Engineer: The binder covers a mostly helical face of a bacterial HEPN domain protein, along with some neighbouring loops.

The target is: MRHSRELADVLLRKAEQDEFALDKLIPDPNSPDEIIGFHAQQAIEKMLKAVLASAAVRYRYTHDLVELLDLLRKNSIACPKELEDVTALTPFAAILRYEDEVVQTERPLDRLWARACVRRVRVWAVSAMREKRTD

The starting design, a 66-residue minibinder, is: SFRPSPKLKAMIEEERALKRRFFAVAKQNSPGNRRIPWGVLFELQRQAFAVEDQIVAELEEELRNS

Structure prediction before any mutation:
């Protein structure tokens, strides 16, 4: 597969779109926490998949951030333990499957924490993918 | 270089249109009126996510099959 870098780049660009949505929605107190949590989860999922793709590691269709982090570790990709907190965002992936998902019925989302999680994963993912480039 | 199939191109165009509509609706929020029609925003997000998910899956397939 000579296109692993292309897939990784696409995933990072789509993660940027989720980050842009976060930055527009977080300051508005009327924005639903469910949509904010969804975009945070999606950004992180795409960033983890981008790192896996850049290393030519196959992943299955999943929204489970625990599974993706485990796959990174299984393939000896250095992933800081501080990133494990982001797995609390996994339930937000279900919000847009439009079934009786319960994520929106619990406690308020810590919006600053969610944004910080996304930032930490981006910083790590960019560094991890830079080490895989031929330049 | 990767060249997306016509199917993949159509899905990409559909996703872009849905996201454009989402941000246009979200921009209607004004300082003096903070009611956003969240049902409409949820539906647009749900549709865009479903298409995006299919795009990523199709892209993975097409890139794997070189």
């Amino acid at each position: 597969m000579r296109h692993s870098r292309e897939l990784a780049d696409v995933l990072l660009r789509k993660a940027e779109q989720d980050e842009f949505a976060l930055d527009k929605l977080i300051p508005d107190p009327n924005s639903p926490d469910e949509i904010i949590g969804f975009h945070a989860q999606q950004a992180i999922e795409k960033m983890l998949k981008a790192v896996l793709a850049s290393a030519a590691v196959r992943y299955r269709y999943t929204h489970d951030l625990v599974e993706l982090l485990d796959l990174l570790r299984k393939n000896s990709i250095a992933c800081p333990k501080e990133l494990e907190d982001v797995t609390a965002l996994t339930p937000f992936a279900a919000i847009l499957r439009y079934e009786d998902e319960v994520v929106q019925t619990e406690r308020p989302l810590d919006r600053l924490w969610a944004r910080a999680c996304v930032r930490r994963v981006r910083v790590w993912a960019v560094s991890a993918m830079r080490e895989k480039r031929t330049d | 270089s990767f060249r997306p199939s016509p199917k993949l191109k159509a899905m990409i165009e559909e996703e872009r249109a849905l996201k454009r509509r989402f941000f246009a609706v979200a921009k209607q929020n004004s300082p003096g009126n903070r009611r956003i029609p969240w049902g409409v925003l949820f539906e647009l997000q749900r549709q865009a996510f479903a298409v995006e998910d299919q795009i990523v899956a199709e892209l993975e397939e097409e890139l794997r099959n070189s």

Analyst: Two binder helices and the loop between them lie across that face. All structures and binding changes here are predictions, not measurements.

Engineer: Each round mutates the reference, the best binder so far. Does binding go down after E15W?

Analyst: Yes, it is predicted to. Glu15, in the binder's first helix, forms a salt bridge with the target's Lys14. Tryptophan cannot supply that charge, and the variant has no reliable pose.

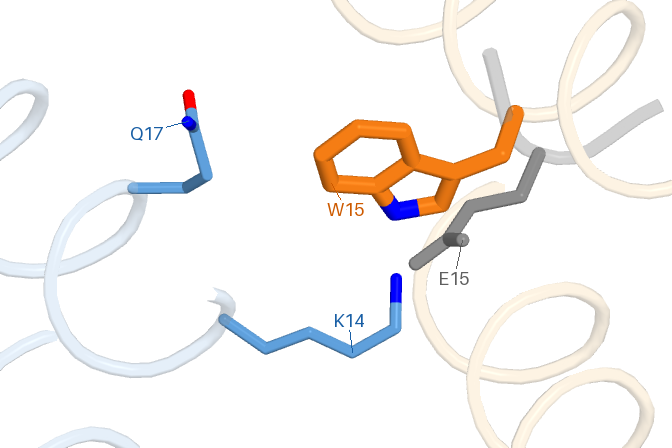
E15W near target Lys14 and Gln17, with the old side chain gray, the new one orange and target residues blue. Only one of the repeated predictions is pictured each time, with dashes for its possible hydrogen bonds; the text follows the consensus of the predictions, so the two can differ.

Engineer: Is F2Y stronger, weaker or unchanged?

Analyst: Essentially unchanged in the prediction. Phe2, in the binder's opening loop, rests against target His3, while tyrosine only grazes His3 and Glu6. That contact seems to matter little.

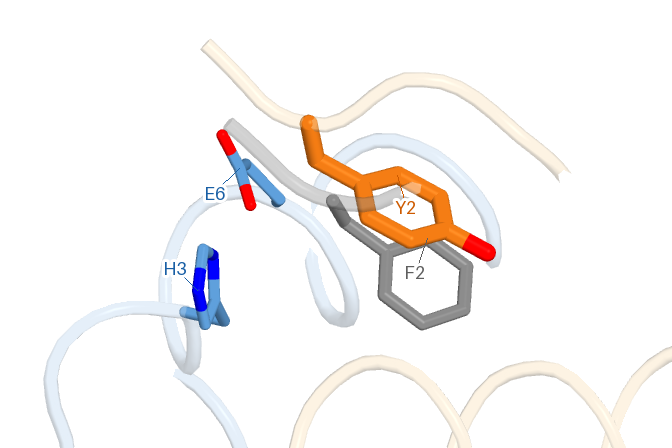
F2Y beside target His3 and Glu6.

Engineer: Should I prioritize R34V?

Analyst: There's no particular reason to, as computed binding holds level. Arginine and valine both touch target Asn30 from the binder's connecting loop, so the charge looks dispensable.

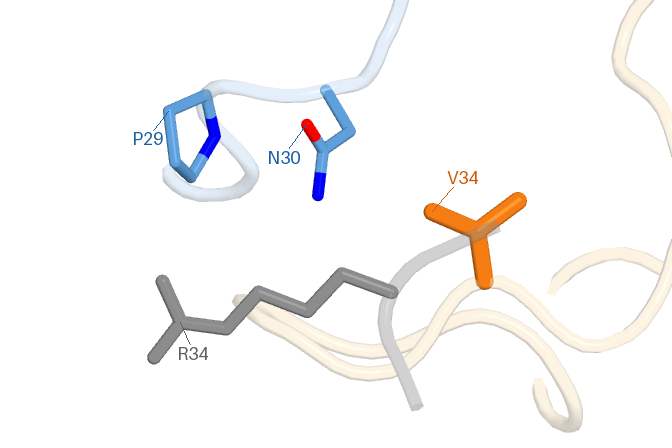
R34V with target Pro29 and Asn30.

Engineer: How well does the binder do after F23Y?

Analyst: About as well as before, by prediction. Phe23, in its first helix, lies against target Phe20 and Ala21. Tyrosine keeps only the Ala21 contact, at no evident cost.

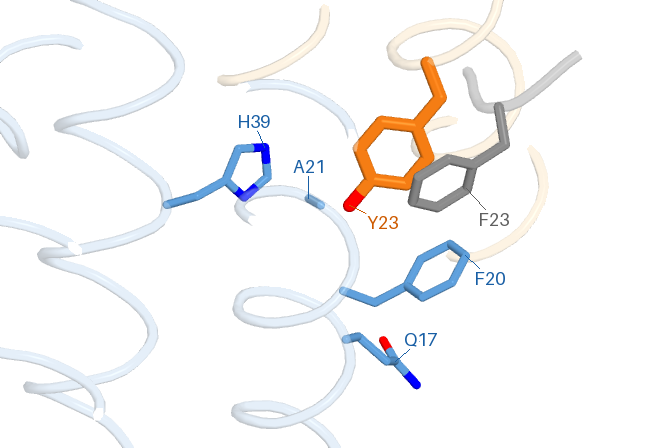
F23Y among target Gln17, Phe20, Ala21 and His39.

Engineer: Would F49H outcompete the reference?

Analyst: Yes, it is expected to. Phe49, in the binder's second helix, contacts target Phe38, Gln42 and His63. Histidine stays against Phe38 and hydrogen-bonds to Gln42, so a polar ring may suit this partly polar site better. F49H joins the reference.

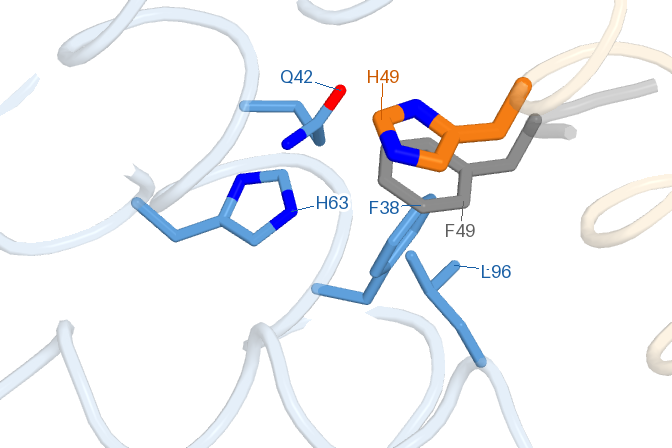
F49H with target Phe38, Gln42 and His63.

Engineer: Does H49L then lower binding?

Analyst: Yes, predicted binding falls. Leucine touches target Phe38 and Arg97 but cannot hydrogen-bond to Gln42, and the binder's Leu41 and Phe42 lose contacts too. Hydrophobic bulk apparently can't replace the polar ring, so histidine stays.

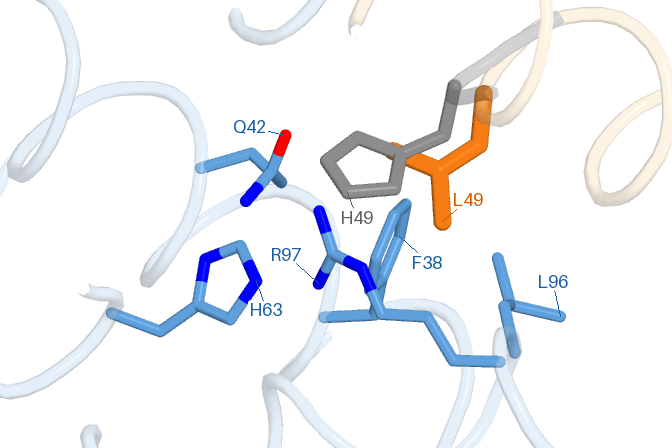
H49L with target Phe38, Gln42 and Arg97.

Engineer: Where does K19R/L63Q fall: stronger, weaker or unchanged?

Analyst: Weaker, as modelled. In the binder's first helix, Lys19 hydrogen-bonds to target Gln17, whereas arginine merely touches it. Near the end of the second helix, glutamine trades Leu63's packing on target His3 and Leu7 for contact with Ser4. Either loss could be responsible.

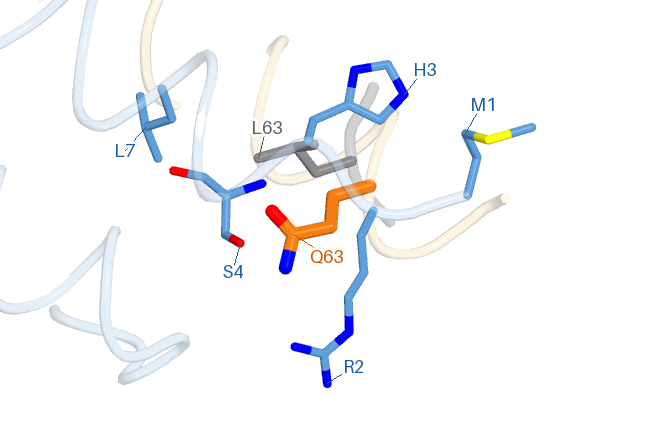
L63Q near target His3, Ser4 and Leu7.

Engineer: Is F23V/N29E worth prioritizing?

Analyst: No, computed binding drops. Valine loses the ring's contacts with target Phe20 and Ala21. In the binder's loop, Asn29 brushes target Asp28, while glutamate finds no steady partner. Lost packing or repulsion between acids could explain it, but the pair can't be separated.

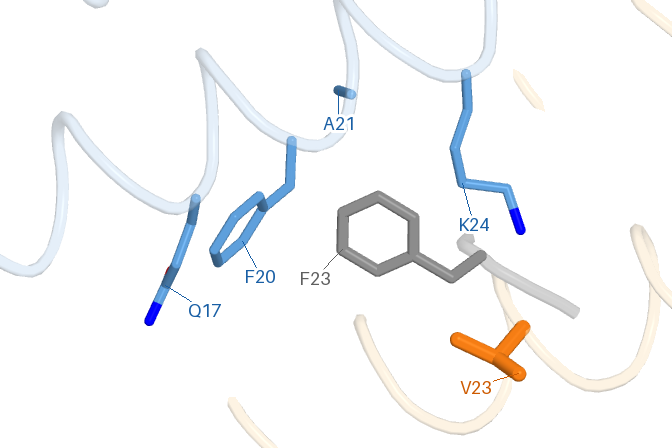
F23V near target Phe20 and Ala21.

Engineer: How well does Q45F bind?

Analyst: Less well, the prediction says. Gln45, in the binder's second helix, touches target Phe38 and hydrogen-bonds to His39. Phenylalanine touches both without that bond, and binder Leu41 and Phe42 lose contact with target Ile35 and Pro32, respectively. The ring may crowd its neighbours away.

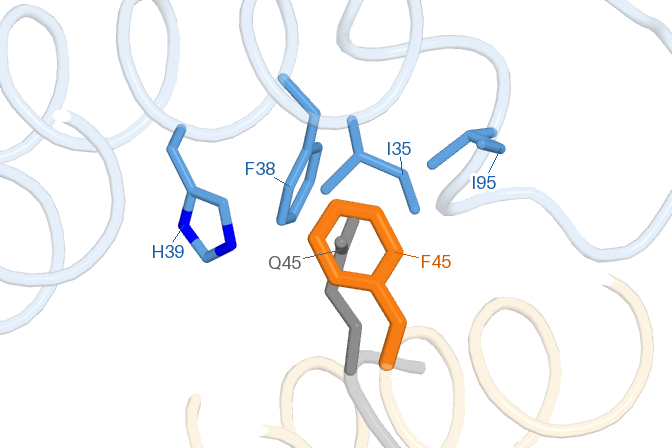
Q45F with target Ile35, Phe38 and His39.

Engineer: Would E15M beat the reference?

Analyst: No, it is predicted to lose by a wide margin. The salt bridge to target Lys14 goes, and no dependable pose emerges. Since flexible methionine and bulky tryptophan both do poorly, the missing charge is the likely cause.

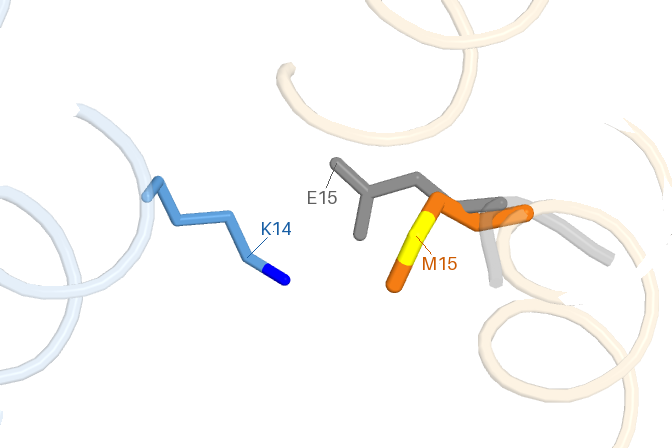
E15M beside target Lys14.

Engineer: Does binding decline with K19Y?

Analyst: Yes, steeply in the prediction. The binder's Lys19 hydrogen-bonds to target Gln17, despite sitting near the like-charged Lys14. Tyrosine removes that repulsion yet yields no trustworthy pose, which suggests that lysine's slender shape or its amine matters more.

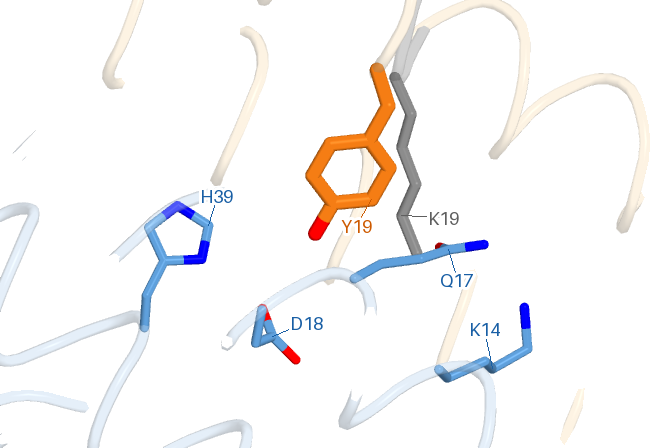
K19Y laid onto the earlier design's pose, near target Lys14, Gln17, Asp18 and His39.

Engineer: How would you sort F22Y/L63M: stronger, weaker or unchanged?

Analyst: Stronger, as computed. Phe22, in the binder's first helix, rests on target His39, and tyrosine adds a hydrogen bond to it. Methionine keeps leucine's contacts with target His3 and Leu7 and also reaches Glu6. Either could help, and both enter the reference.

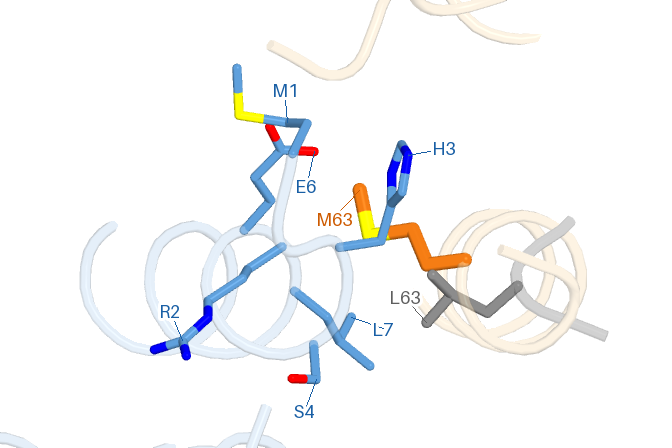
L63M with target His3, Glu6 and Leu7.

Engineer: Should E52M be a priority?

Analyst: No, predicted binding falls sharply. Glu52, in the binder's second helix, touches target Lys14 and forms a salt bridge with Lys46, though it also lies near Asp18. With methionine, the binder takes a different pose and this residue just skims target Gln17. The acid probably anchors the helix.

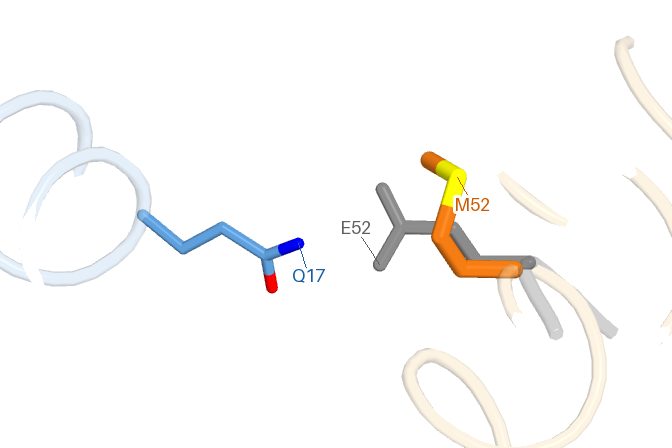
E52M near target Gln17, with the old binder laid onto the new pose.

Engineer: How does the binder fare with H49I/E52S?

Analyst: Far worse, by prediction. Isoleucine contacts target Phe38, Leu96 and Arg97 but gives up the hydrogen bond to Gln42. Serine hydrogen-bonds to target Lys14 but loses the Lys46 salt bridge. Binder Tyr22 also lets go of target His39. This fits the earlier losses at both positions, though the blame can't be divided.

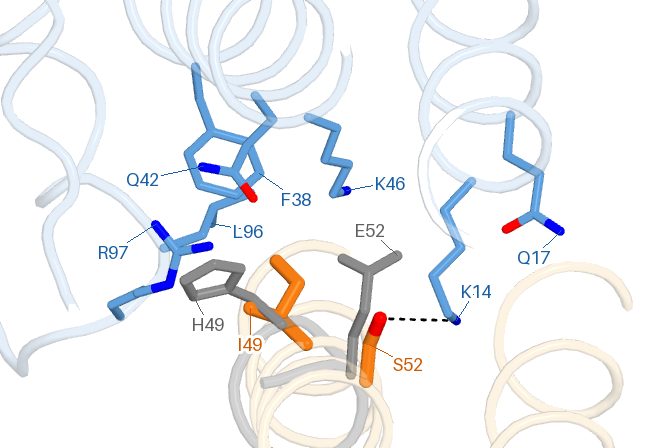
H49I/E52S with target Lys14, Phe38, Gln42, Lys46 and Arg97.

Engineer: Could K27A/Q45S outcompete the reference?

Analyst: Yes, the prediction favors it. Neither lysine nor alanine at binder position 27 holds a steady contact. Gln45 leans on target Phe38, while serine only brushes Phe38 and His39. Binder Lys19, Trp38 and His49 gain packing on target Gln17, Leu25 and Gln42, respectively. A smaller residue may let the binder settle, but neither mutation is tested alone. Both carry forward.

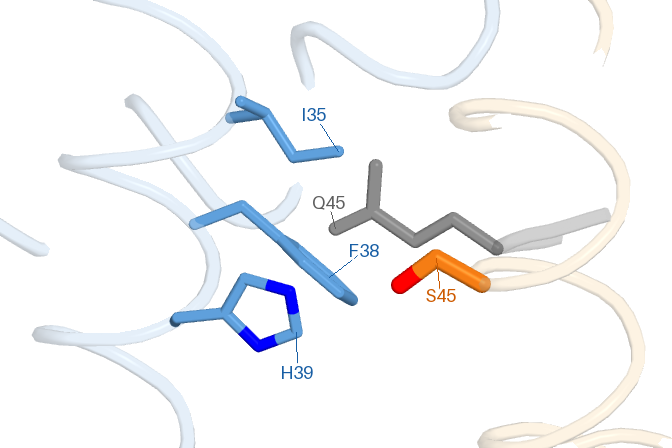
Q45S near target Ile35, Phe38 and His39.

Engineer: Does N29A bring binding down?

Analyst: No, modelled binding rises. Alanine packs against target Asp28, which asparagine hardly reaches. Binder Ser30 and Pro31 gain backbone hydrogen bonds to target Asp28 and Asn30, respectively, and Pro31 meets target Pro29. The small side chain seems to let the two loops fit together, and it joins the reference.

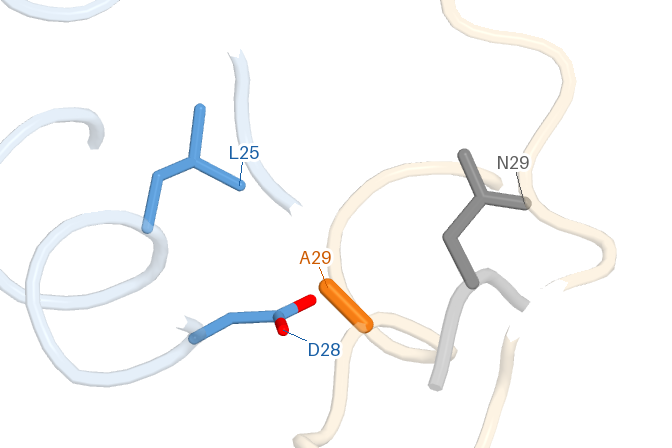
N29A with target Leu25 and Asp28.

Engineer: Which bin for D53E: stronger, weaker or unchanged?

Analyst: No real change is predicted. Both acids, on the binder's second helix, touch and hydrogen-bond to target Tyr61. Glutamate adds a salt bridge to target Arg97 but nears target Glu45, so attraction and repulsion may cancel. Asp53 stays.

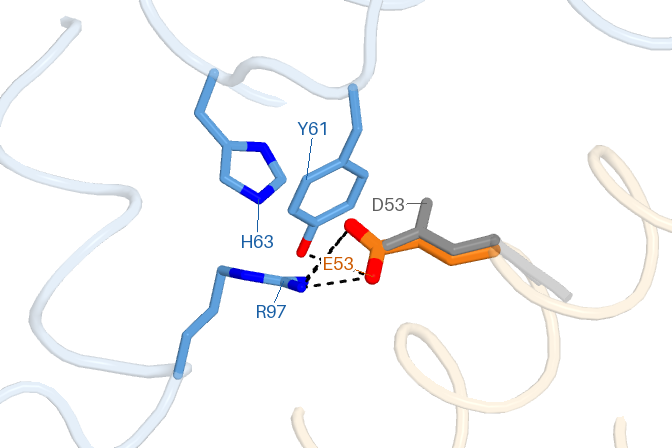
D53E with target Tyr61, His63 and Arg97.

Engineer: Would you prioritize S45A?

Analyst: Not especially, since expected binding is level. Serine grazes target Phe38 and His39, and alanine only Phe38, while binder His49 gains a hydrogen bond to target Gln42. The serine hydroxyl appears unimportant, and the reference stands.

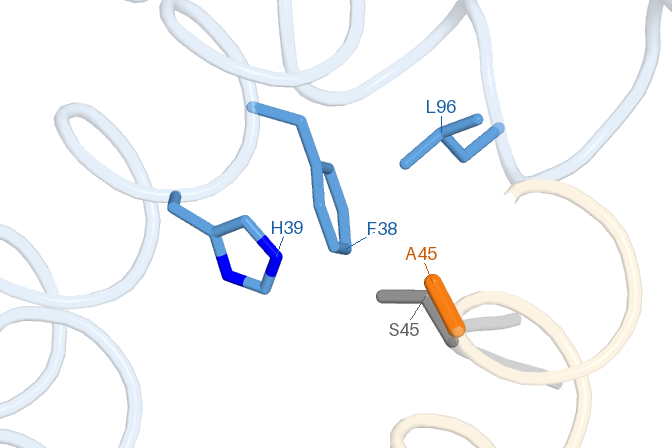
S45A near target Phe38, His39 and Leu96.

Engineer: Which design is best overall?

Analyst: The one carrying F22Y/K27A/N29A/Q45S/F49H/L63M. It is predicted to bind far better than the start, with a confidently modelled interface.

Its sequence is: SFRPSPKLKAMIEEERALKRRYFAVAAQASPGNRRIPWGVLFELSRQAHAVEDQIVAELEEEMRNS

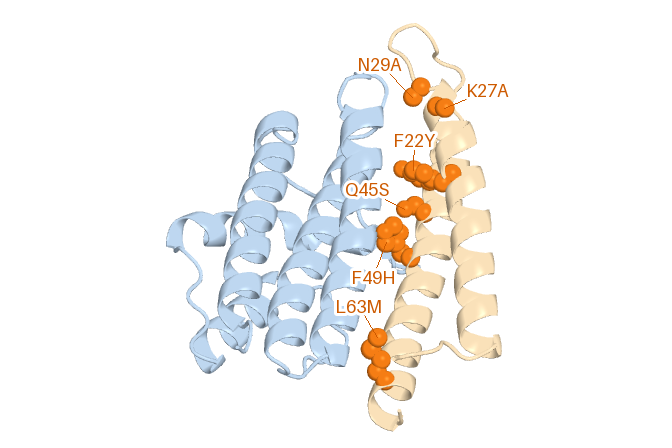
The final complex, with the target pale blue, the binder pale orange and side chains that differ from the start as orange spheres.

Engineer: What does this target want from a binder?

Analyst: The predictions favor acids at binder positions 15 and 52, facing target Lys14 and Lys46, and lysine at 19 for target Gln17. They favor histidine at 49, which in the final model packs on target Phe38 and Gln42 and hydrogen-bonds to Asp18 and Lys46. Alanine suits 29, where the loops meet, and serine or alanine suits 45. Either aromatic tried works at 23, and either acid at 53. Tyr22 and Met63 are favored as a pair.

The binder's Trp38 and Phe42 cover the target around Pro32, and its Val56 and Leu59 lie along the target's first helix, though none of these is varied. The predictions argue against neutral replacements for the two anchoring acids, tyrosine at 19, a bulky ring at 45 and purely hydrophobic side chains at 49.